The target is the ribosomal processing cysteine protease Prp from a Bacillota bacterium, and the sequence shown may be one domain of it: MTKIRLFFNGNDIIGFSAEGHTGFADRGEDIVCAAISVLTQTAVIGLQQELGLKVDVEIKDGLLQCRLPVQVDDRLWQQSQVILRVMYAGLRAILQEYGKQYLDIEEVEQCG
The binder is a nanobody, and the starting design reads: QVQLVESGGGLVQAGGSLRLSCAASGFTFIIFNMGWYRQAPGKEREFVAAISATGDDTYYADSVKGRFTISRDNAKNTVYLQMNSLKPEDTAVYYCAVLNSSGRLGEQKPAYWGQGTQVTVSS

Backbone model:
């Protein structure tokens, strides 16, 4: 099972974390893990390469964490939200198709 | 599983050149900043150079500026260190590292290390 946490400040996504293994299959049948990985990593690629944002990308204890920078002009910020909401929509579609034994999505409100 | 495998080390005369390679696998290479470190006998591992995930930004330790060039090929998941005008002081085991991107390039902490490759510069 993969656990995704989306970090929110109000209606805005400010980051996410991804951890775990889907348990769907170890070899050619682990397509749920692959789909989740493509969605999350493509979002990071979009933020870094298409928008030029200096995203914090960290690995801690087998958990991948991504956080947006704090000083972003309004237009780039809105574009980052499109990228992250497309990622979120794809993750929700995977969750709907395969169920919670493969993917759990948690929304986490960030104080401060 | 993250794997970093350095190659291209060896023995070279002072003033010579070497090109180090670091083959990366087991993670999405293109989203991470990468670095080179080195450790001489009896000394602590020290920073050499860093490069951003896109390759657009680089940073060098003062001791290697103008002589070393870090680069990356994101299609091949490989980081390079071109070392020119080598000095005996450059003798060390050179390590490739995956960097956590908190802070400025050059101040970022390594998350994973390679096995290292020996570089020996004779006078």
């Amino acid at each position: 099972m993969t656990k995704i946490r989306l970090f929110f400040n109000g209606n805005d996504i400010i980051g996410f974390s991804a951890e775990g293994h889907t348990g769907f299959a170890d070899r050619g049948e682990d397509i749920v893990c692959a789909a989740i990985s493509v969605l999350t990593q493509t979002a990071v690629i979009g933020l870094q390469q298409e928008l030029g944002l200096k995203v914090d990308v960290e690995i801690k204890d087998g958990l991948l964490q991504c956080r947006l920078p704090v000083q972003v002009d309004d237009r780039l910020w809105q574009q980052s939200q499109v990228i992250l909401r497309v990622m979120y929509a794809g993750l929700r579609a995977i969750l709907q198709e395969y169920g919670k034994q493969y993917l759990d999505i948690e929304e986490v409100e960030q104080c401060g | 599983q993250v794997q970093l495998v350095e190659s291209g080390g060896g023995l070279v005369q002072a003033g010579g050149s070497l090109r180090l390679s670091c083959a990366a696998s087991g993670f999405t290479f293109i989203i991470f900043n990468m670095g080179w470190y080195r450790q001489a006998p009896g000394k602590e591992r020290e920073f050499v150079a860093a490069i951003s995930a896109t390759g657009d930004d680089t940073y060098y330790a003062d001791s290697v500026k103008g002589r070393f060039t870090i680069s990356r090929d994101n299609a091949k998941n490989t980081v390079y260190l071109q070392m020119n005008s080598l000095k005996p002081e450059d003798t060390a085991v050179y390590y490739c590292a995956v960097l956590n991107s908190s802070g400025r390039l050059g101040e970022q902490k390594p998350a994973y290390w390679g096995q290292g490759t020996q570089v020996t510069v004779s006078s």

Prp enzymes trim a short extension from the front of one protein of the large ribosomal subunit. Every structure and every binding effect described here is computed, not measured at the bench. Residues are numbered sequentially along each chain, so the nanobody numbers do not follow an antibody numbering scheme.

The site on the target combines a greasy patch with a polar, charged edge. One helix supplies Q41, V44, I45, Q48 and Q49. Beside it, a strand runs through D56, V57, E58, I59 and K60, with K54 and V55 in the loop just before it. L64 and R67 also lie in a strand. V44, I45, V57, I59 and L64 offer hydrophobic surface, while K54, D56, E58 and R67 carry charge.

In the starting model, the binder's CDR1 covers much of the greasy patch. Its I30 rests against the target's I45, I31 reaches V44, I45 and V57, and F32 sits over V57, I59 and L64. T28 hydrogen-bonds to Q41. In CDR2, D57 forms a salt bridge with the target's K54. CDR3 runs along the strand: N100 packs against E58 and its side chain hydrogen-bonds to the backbone of I59, S101 pairs backbone to backbone with V57 while its side chain bonds to the backbone of V55 and V57, S102 hydrogen-bonds to E58, and Y112 covers I59. This design is the first reference, and each variant is compared with the reference of the moment.

The first variant carries three swaps, A53L and T54L in CDR2 and N100V in CDR3. Together they bring a large predicted loss, and the reference stays. In the reference, A53 and T54 only graze the target's helix near Q48 and Q49, whereas N100 touches E58 and hydrogen-bonds to the backbone of I59. The variant has no reliable modelled pose, so its new contacts can't be read. Valine has no polar group to replace the N100 side-chain bond, which may contribute, but the three swaps can't be separated.

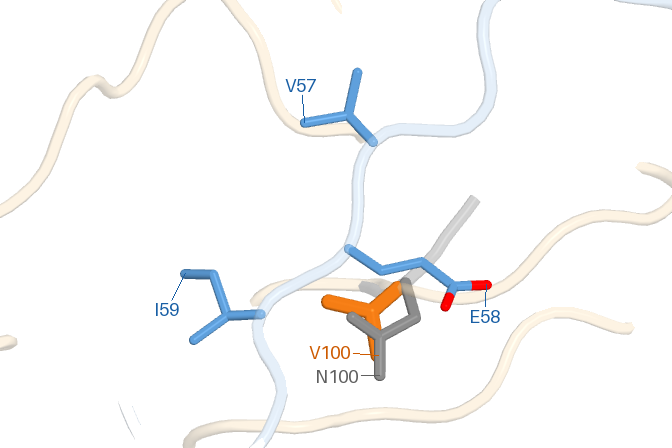
N100V, with the variant laid onto the earlier design's pose, near the target's V57, E58 and I59; the old side chain is gray, the new one orange and the target's residues blue. Each close-up shows one of several predicted models, with close polar atoms joined by dashes; only those that persist from model to model count as bonds in the text.

Next come I30V and F32L in CDR1 with A53N in CDR2. The predicted effect is negative, though not drastic, and the reference is kept. V30 still touches the target's I45, and N53 gains a hydrogen bond to Q48, which I31 now also touches. L32, however, keeps only I59 and gives up V57 and L64. The smaller side chains at 30 and 32 probably cover less of the greasy patch, but this variant doesn't show which swap matters.

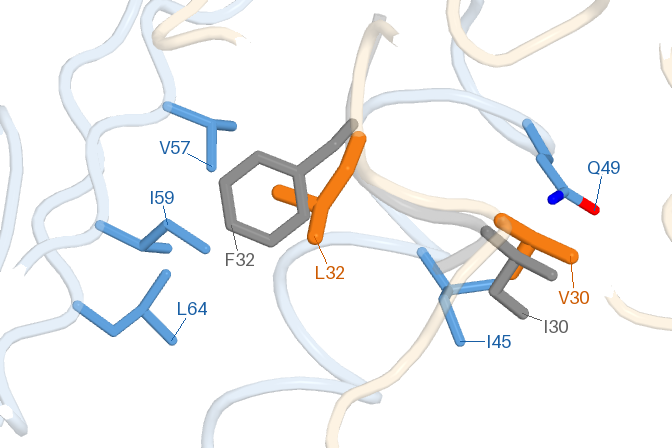
I30V and F32L in CDR1, near the target's I45, Q49, V57, I59 and L64.

I30G in CDR1 is then paired with A53S in CDR2. This combination is predicted to be strongly deleterious, so the reference is unchanged. I30 normally rests on the target's I45, and A53 lies at the edge of Q48. No trustworthy pose emerges for the variant. Glycine has no side chain with which to cover I45, a plausible part of the problem, although A53S is present too.

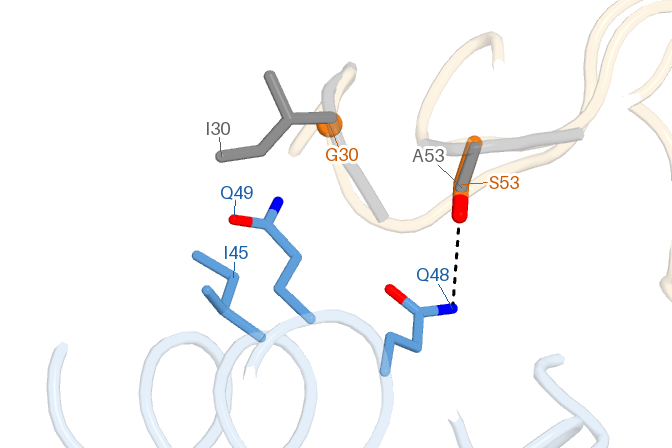
I30G and A53S, near the target's I45, Q48 and Q49.

A single swap, N100I, follows in CDR3. It is predicted to diminish binding greatly, and the reference holds. With nothing else changed, the loss belongs to this position. N100 packs against the target's E58 while its side chain bonds to the backbone of I59. Isoleucine is greasy and can't form that hydrogen bond, the likeliest reason for the drop, though the variant's own pose is too uncertain to confirm it.

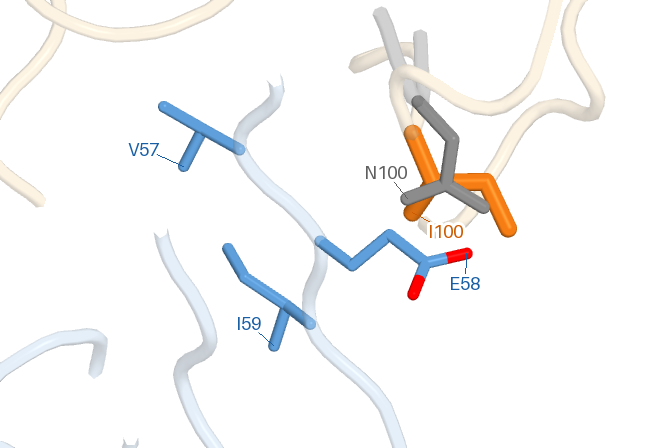
N100I in CDR3, near the target's V57, E58 and I59.

Another variant joins I30S and I31V in CDR1 to T54G in CDR2. A large predicted loss results, and the reference carries on as before. I30 covers the target's I45; I31 covers V44, I45 and V57, and its backbone hydrogen-bonds to Q48; T54 lies loosely beside Q48 and Q49. All three side chains shrink, and serine is also polar, so weaker cover over the greasy patch is a reasonable inference. The model gives no dependable pose, and the shares of the three swaps remain unknown.

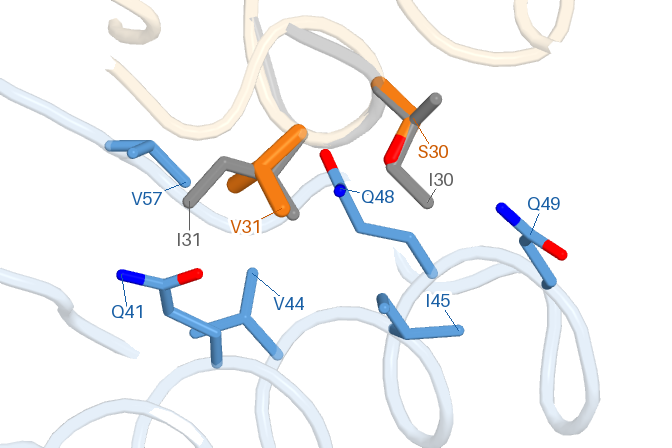
I30S and I31V, with the variant laid onto the earlier design's pose, near the target's Q41, V44, I45, Q48, Q49 and V57.

F32L now appears by itself in CDR1. It is predicted to be neutral, so the swap isn't carried forward. F32 touches the target's V57, I59 and L64, while L32 retains only I59. The lost contacts alone would suggest a penalty, yet none is predicted; perhaps leucine is greasy enough to serve here. The result also suggests that F32L alone does not account for the loss seen when it was combined with I30V and A53N.

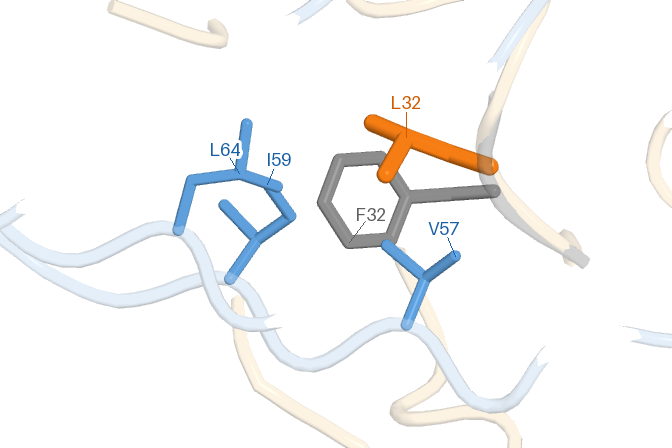
F32L in CDR1, near the target's V57, I59 and L64.

Two CDR3 swaps come next, S102F and L105T. They are predicted to boost binding, and the variant becomes the new reference. S102 had hydrogen-bonded to the target's E58; F102 instead packs against D56 and E58. Position 105 makes no steady contact with the target before or after. Elsewhere, I31 reaches L64 and the backbone of G103 bonds to D56, while the S101 side chain loses its bond to the V57 backbone. The larger surface of phenylalanine probably helps, but the swaps arrive together, so the credit isn't proven.

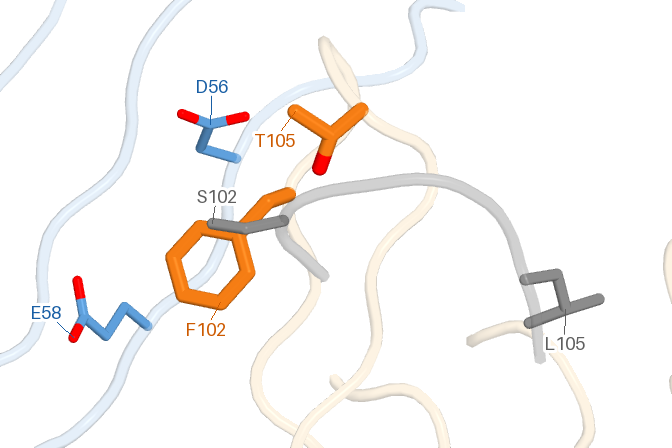
S102F and L105T in CDR3, near the target's D56 and E58.

With F102 and T105 in place, A53Q and D57Y alter CDR2. The predicted effect is strongly negative, and the reference stays put. A53 has only a marginal contact with the target's Q48, but D57 makes a salt bridge with K54. Tyrosine carries no negative charge to pair with that lysine, which may explain some of the loss. The variant's pose is unreliable, and A53Q can't be ruled out as a contributor.

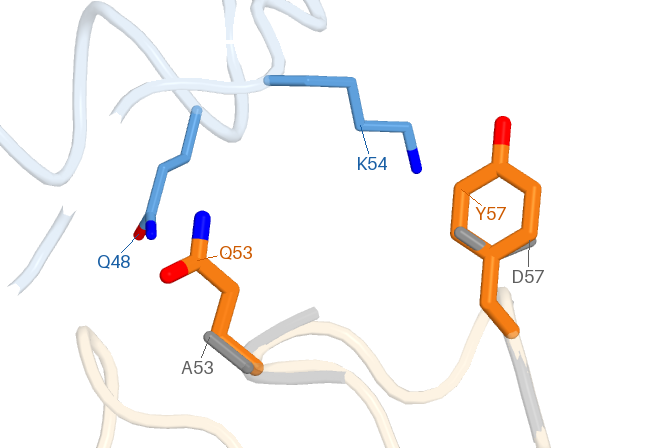
A53Q and D57Y, with the variant laid onto the earlier design's pose, near the target's Q48 and K54.

S101K is a lone swap in CDR3. A large predicted loss follows, leaving the reference as it was. S101 pairs backbone to backbone with the target's V57. K101 packs against D56 instead, and the backbone pairing disappears, along with F102's contacts to D56 and E58 and I31's contact to L64. Lysine's opposite charge to D56 evidently doesn't compensate in the model; its much greater size may disturb the fit of the loop.

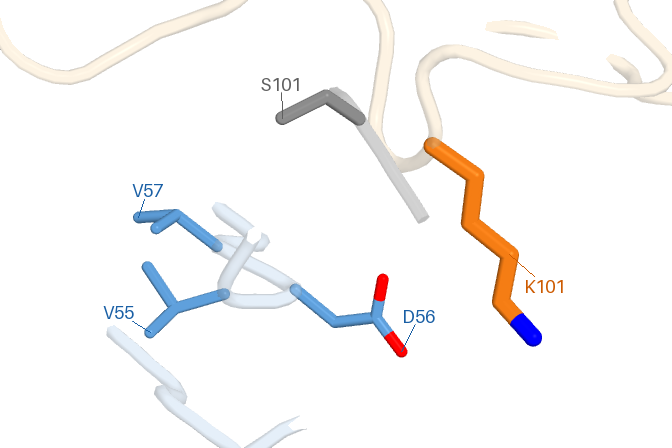
S101K in CDR3, near the target's V55, D56 and V57.

L99I, S101N and G103Y then change CDR3 together. The predicted effect is positive, and all three swaps enter the new reference. Position 99 still grazes the target's V57, and N101 keeps the backbone pairing with V57. Y103 preserves the backbone bond to D56 and adds packing on K54 and V55. Next to it, R104 gains packing and a backbone bond to D56, though it also comes close to the like-charged R67. I31 loses L64. Tyrosine's broad aromatic side chain is a likely source of the gain, but the three swaps aren't separated here.

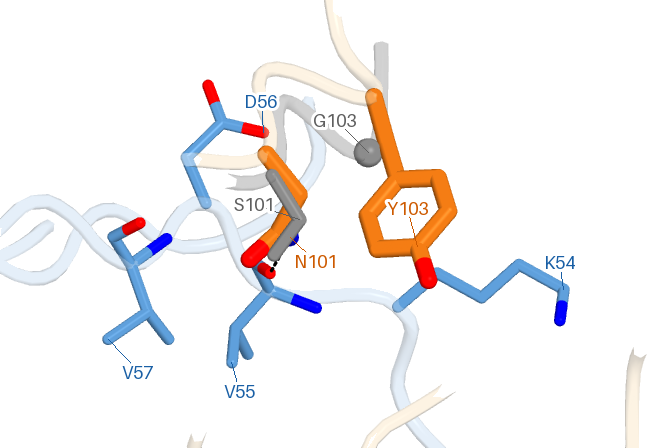
S101N and G103Y in CDR3, near the target's K54, V55, D56 and V57.

From this reference, N101M is made alone. A plain predicted loss results, and N101 remains. The backbone pairing between N101 and the target's V57 gives way to slight contact with D56 and V57, and the backbone bond from R104 to D56 goes too. Methionine is larger and greasier than asparagine, so it may suit this polar stretch less well.

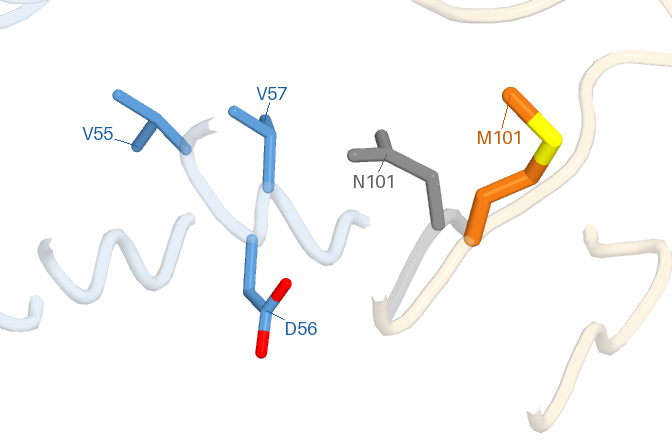
N101M in CDR3, near the target's V55, D56 and V57.

N100T, N101D and R104F are combined in another CDR3 variant. It is predicted to be severely deleterious, and the reference is retained. Before the swaps, N100 contacts E58 and I59, N101 pairs with V57, and R104 packs against D56 while its backbone bonds there. The variant has no dependable pose. D101 would bring negative charge close to the target's own D56 and E58, a possible source of repulsion, but the blame can't be divided among the three.

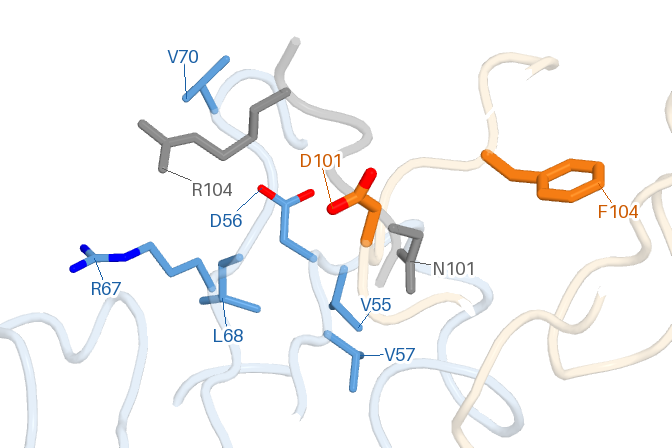
N101D and R104F, with the variant laid onto the earlier design's pose, near the target's V55, D56, V57, R67, L68 and V70.

Y103G tests position 103 on its own. The swap is predicted to diminish binding greatly, so Y103 stays. Glycine keeps neither the packing on the target's K54 and V55 nor the backbone bond to D56. N101's pairing with V57, F102's contact with E58 and R104's backbone bond to D56 vanish as well. Losing the tyrosine side chain is the only change, so in this context Y103 matters a great deal, probably because its aromatic bulk helps hold the loop in place.

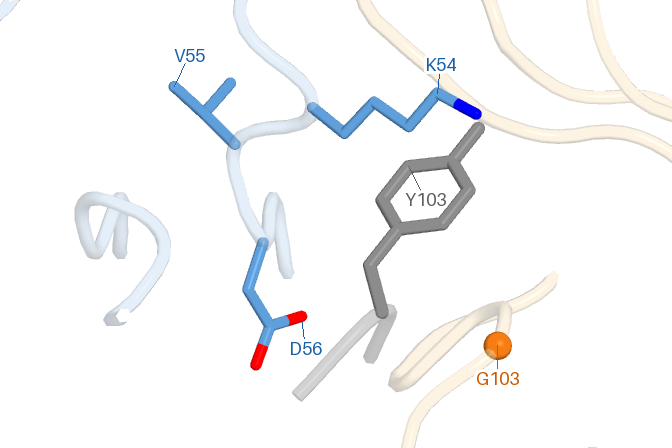
Y103G in CDR3, near the target's K54, V55 and D56.

N101S puts serine back at position 101 while the other accumulated swaps remain. It brings a predicted gain, and this variant becomes the reference. S101 keeps the backbone pairing with the target's V57. Around it, I31 packs on V57, F32 touches E58, and R104 extends over R67. The smaller side chain may let the loop settle more closely, and because N101S is a single swap, serine's advantage over asparagine here is clear within the predictions.

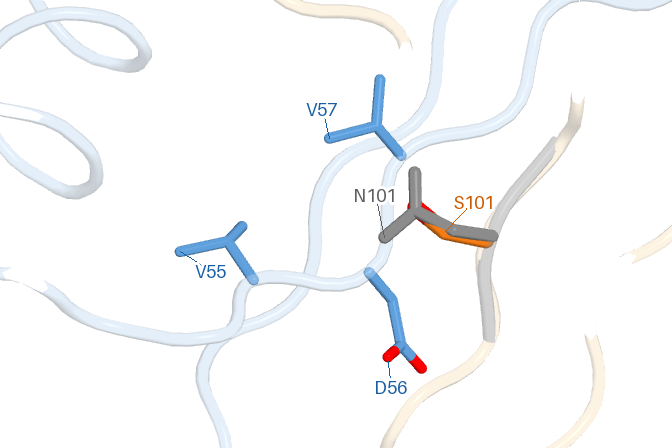
N101S in CDR3, near the target's V55, D56 and V57.

F27W in CDR1, D57N in CDR2 and Y103G in CDR3 are tried together. The outcome is a large predicted loss, with no change to the reference. F27 only brushes the target's I59, while D57 has its salt bridge to K54 and Y103 packs on K54 and V55. Asparagine lacks the charge for that salt bridge, and Y103G alone was already costly on the earlier, closely related reference. With no reliable pose, the contribution of F27W stays open.

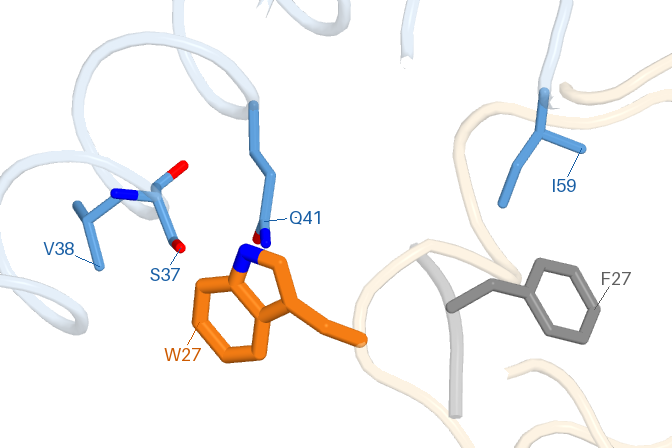
F27W in CDR1, with the variant laid onto the earlier design's pose, near the target's S37, V38, Q41 and I59.

Y103R is paired with A111G, both in CDR3. Binding is predicted to fall sharply, and the reference survives intact. R103 does form a salt bridge with the target's D56, yet the packing of Y103 on K54 and V55 is gone. So are S101's pairing with V57, F102's contact with E58 and R104's backbone bond to D56. Position 111 grazes I59 either way. Arginine's positive charge beside K54 may be unwelcome, but A111G is not excluded as a factor.

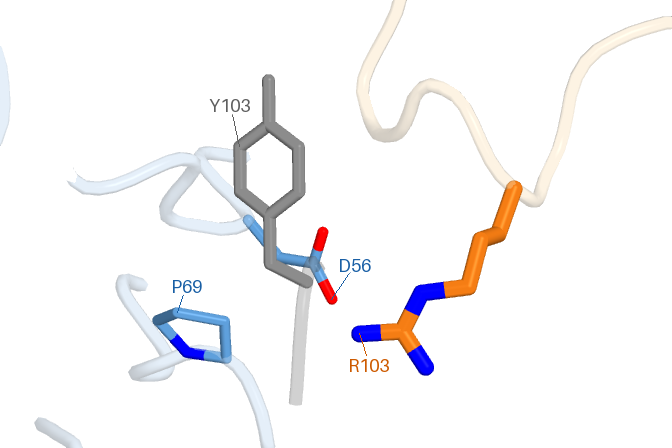
Y103R, with the old binder laid onto the new pose, near the target's D56 and P69.

N100S, S101T and Y103D form one more CDR3 variant. The three swaps together are predicted to be highly deleterious, and none is adopted. They replace the N100 contacts with E58 and I59, the S101 pairing with V57, and the Y103 packing on K54 and V55. The modelled pose can't be trusted. D103 would lack tyrosine's aromatic bulk and place negative charge near the target's D56, a plausible handicap, though the other swaps may share the cost.

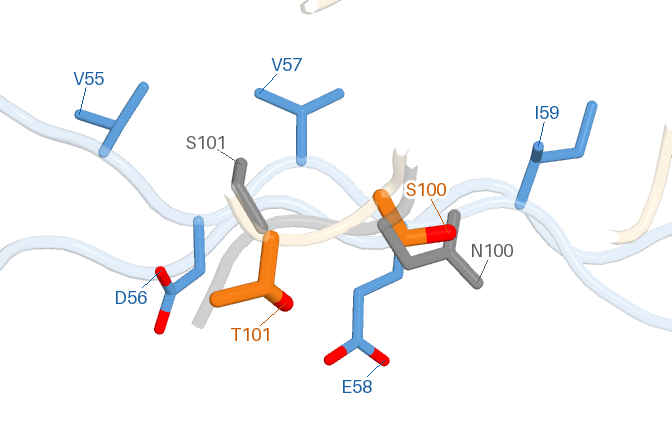
N100S and S101T in CDR3, near the target's V55, D56, V57, E58 and I59.

The best design overall is the reference set by N101S. Relative to the start it carries L99I, S102F, G103Y and L105T, with position 101 back to its original serine, and it shows a large predicted gain: QVQLVESGGGLVQAGGSLRLSCAASGFTFIIFNMGWYRQAPGKEREFVAAISATGDDTYYADSVKGRFTISRDNAKNTVYLQMNSLKPEDTAVYYCAVINSFYRTGEQKPAYWGQGTQVTVSS

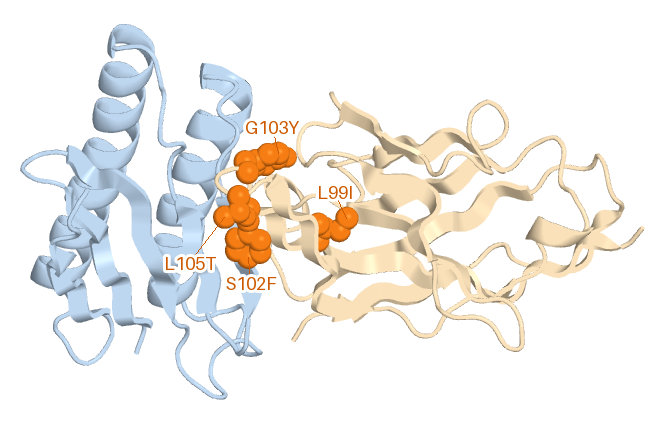
The whole final complex, with the target in pale blue, the binder in pale orange, and the side chains that differ from the start as orange spheres.

For this target, the predictions favor a binder that covers the greasy patch with CDR1 and lays CDR3 closely along the strand from D56 to I59. In CDR1, positions 30 and 31 carry isoleucines over V44, I45, V57 and L64. Variants that shrink them all do worse, though always alongside other swaps. Position 32 suits a greasy side chain, and phenylalanine and leucine fare alike there when leucine is tested alone.

In CDR2, an acid at position 57 suits the target's K54. Both variants without it lose heavily, but neither isolates it.

CDR3 gives the clearest lessons. Position 100 favors asparagine, which can hydrogen-bond to the strand; isoleucine alone is very costly, and valine, threonine and serine fail in combinations. Position 101 favors a small serine that keeps the backbone pairing with V57. Asparagine is tolerated but less favorable, while methionine and especially lysine do worse. Position 103 favors tyrosine packed on K54 and V55: glycine alone is very costly, and arginine or aspartate there fails in company. Phenylalanine at 102 is promising, but it arrived with L105T. R104 contacts D56 in the final model, though its only replacement came with two other swaps.

What to avoid, then, is a greasy side chain at 100, a bulky one at 101, and the loss of tyrosine at 103. Added negative charge beside D56 and E58 also looks risky, though no variant tests it alone. A single new contact, even a salt bridge, is no guarantee of a predicted gain if the rest of the loop loses its hold.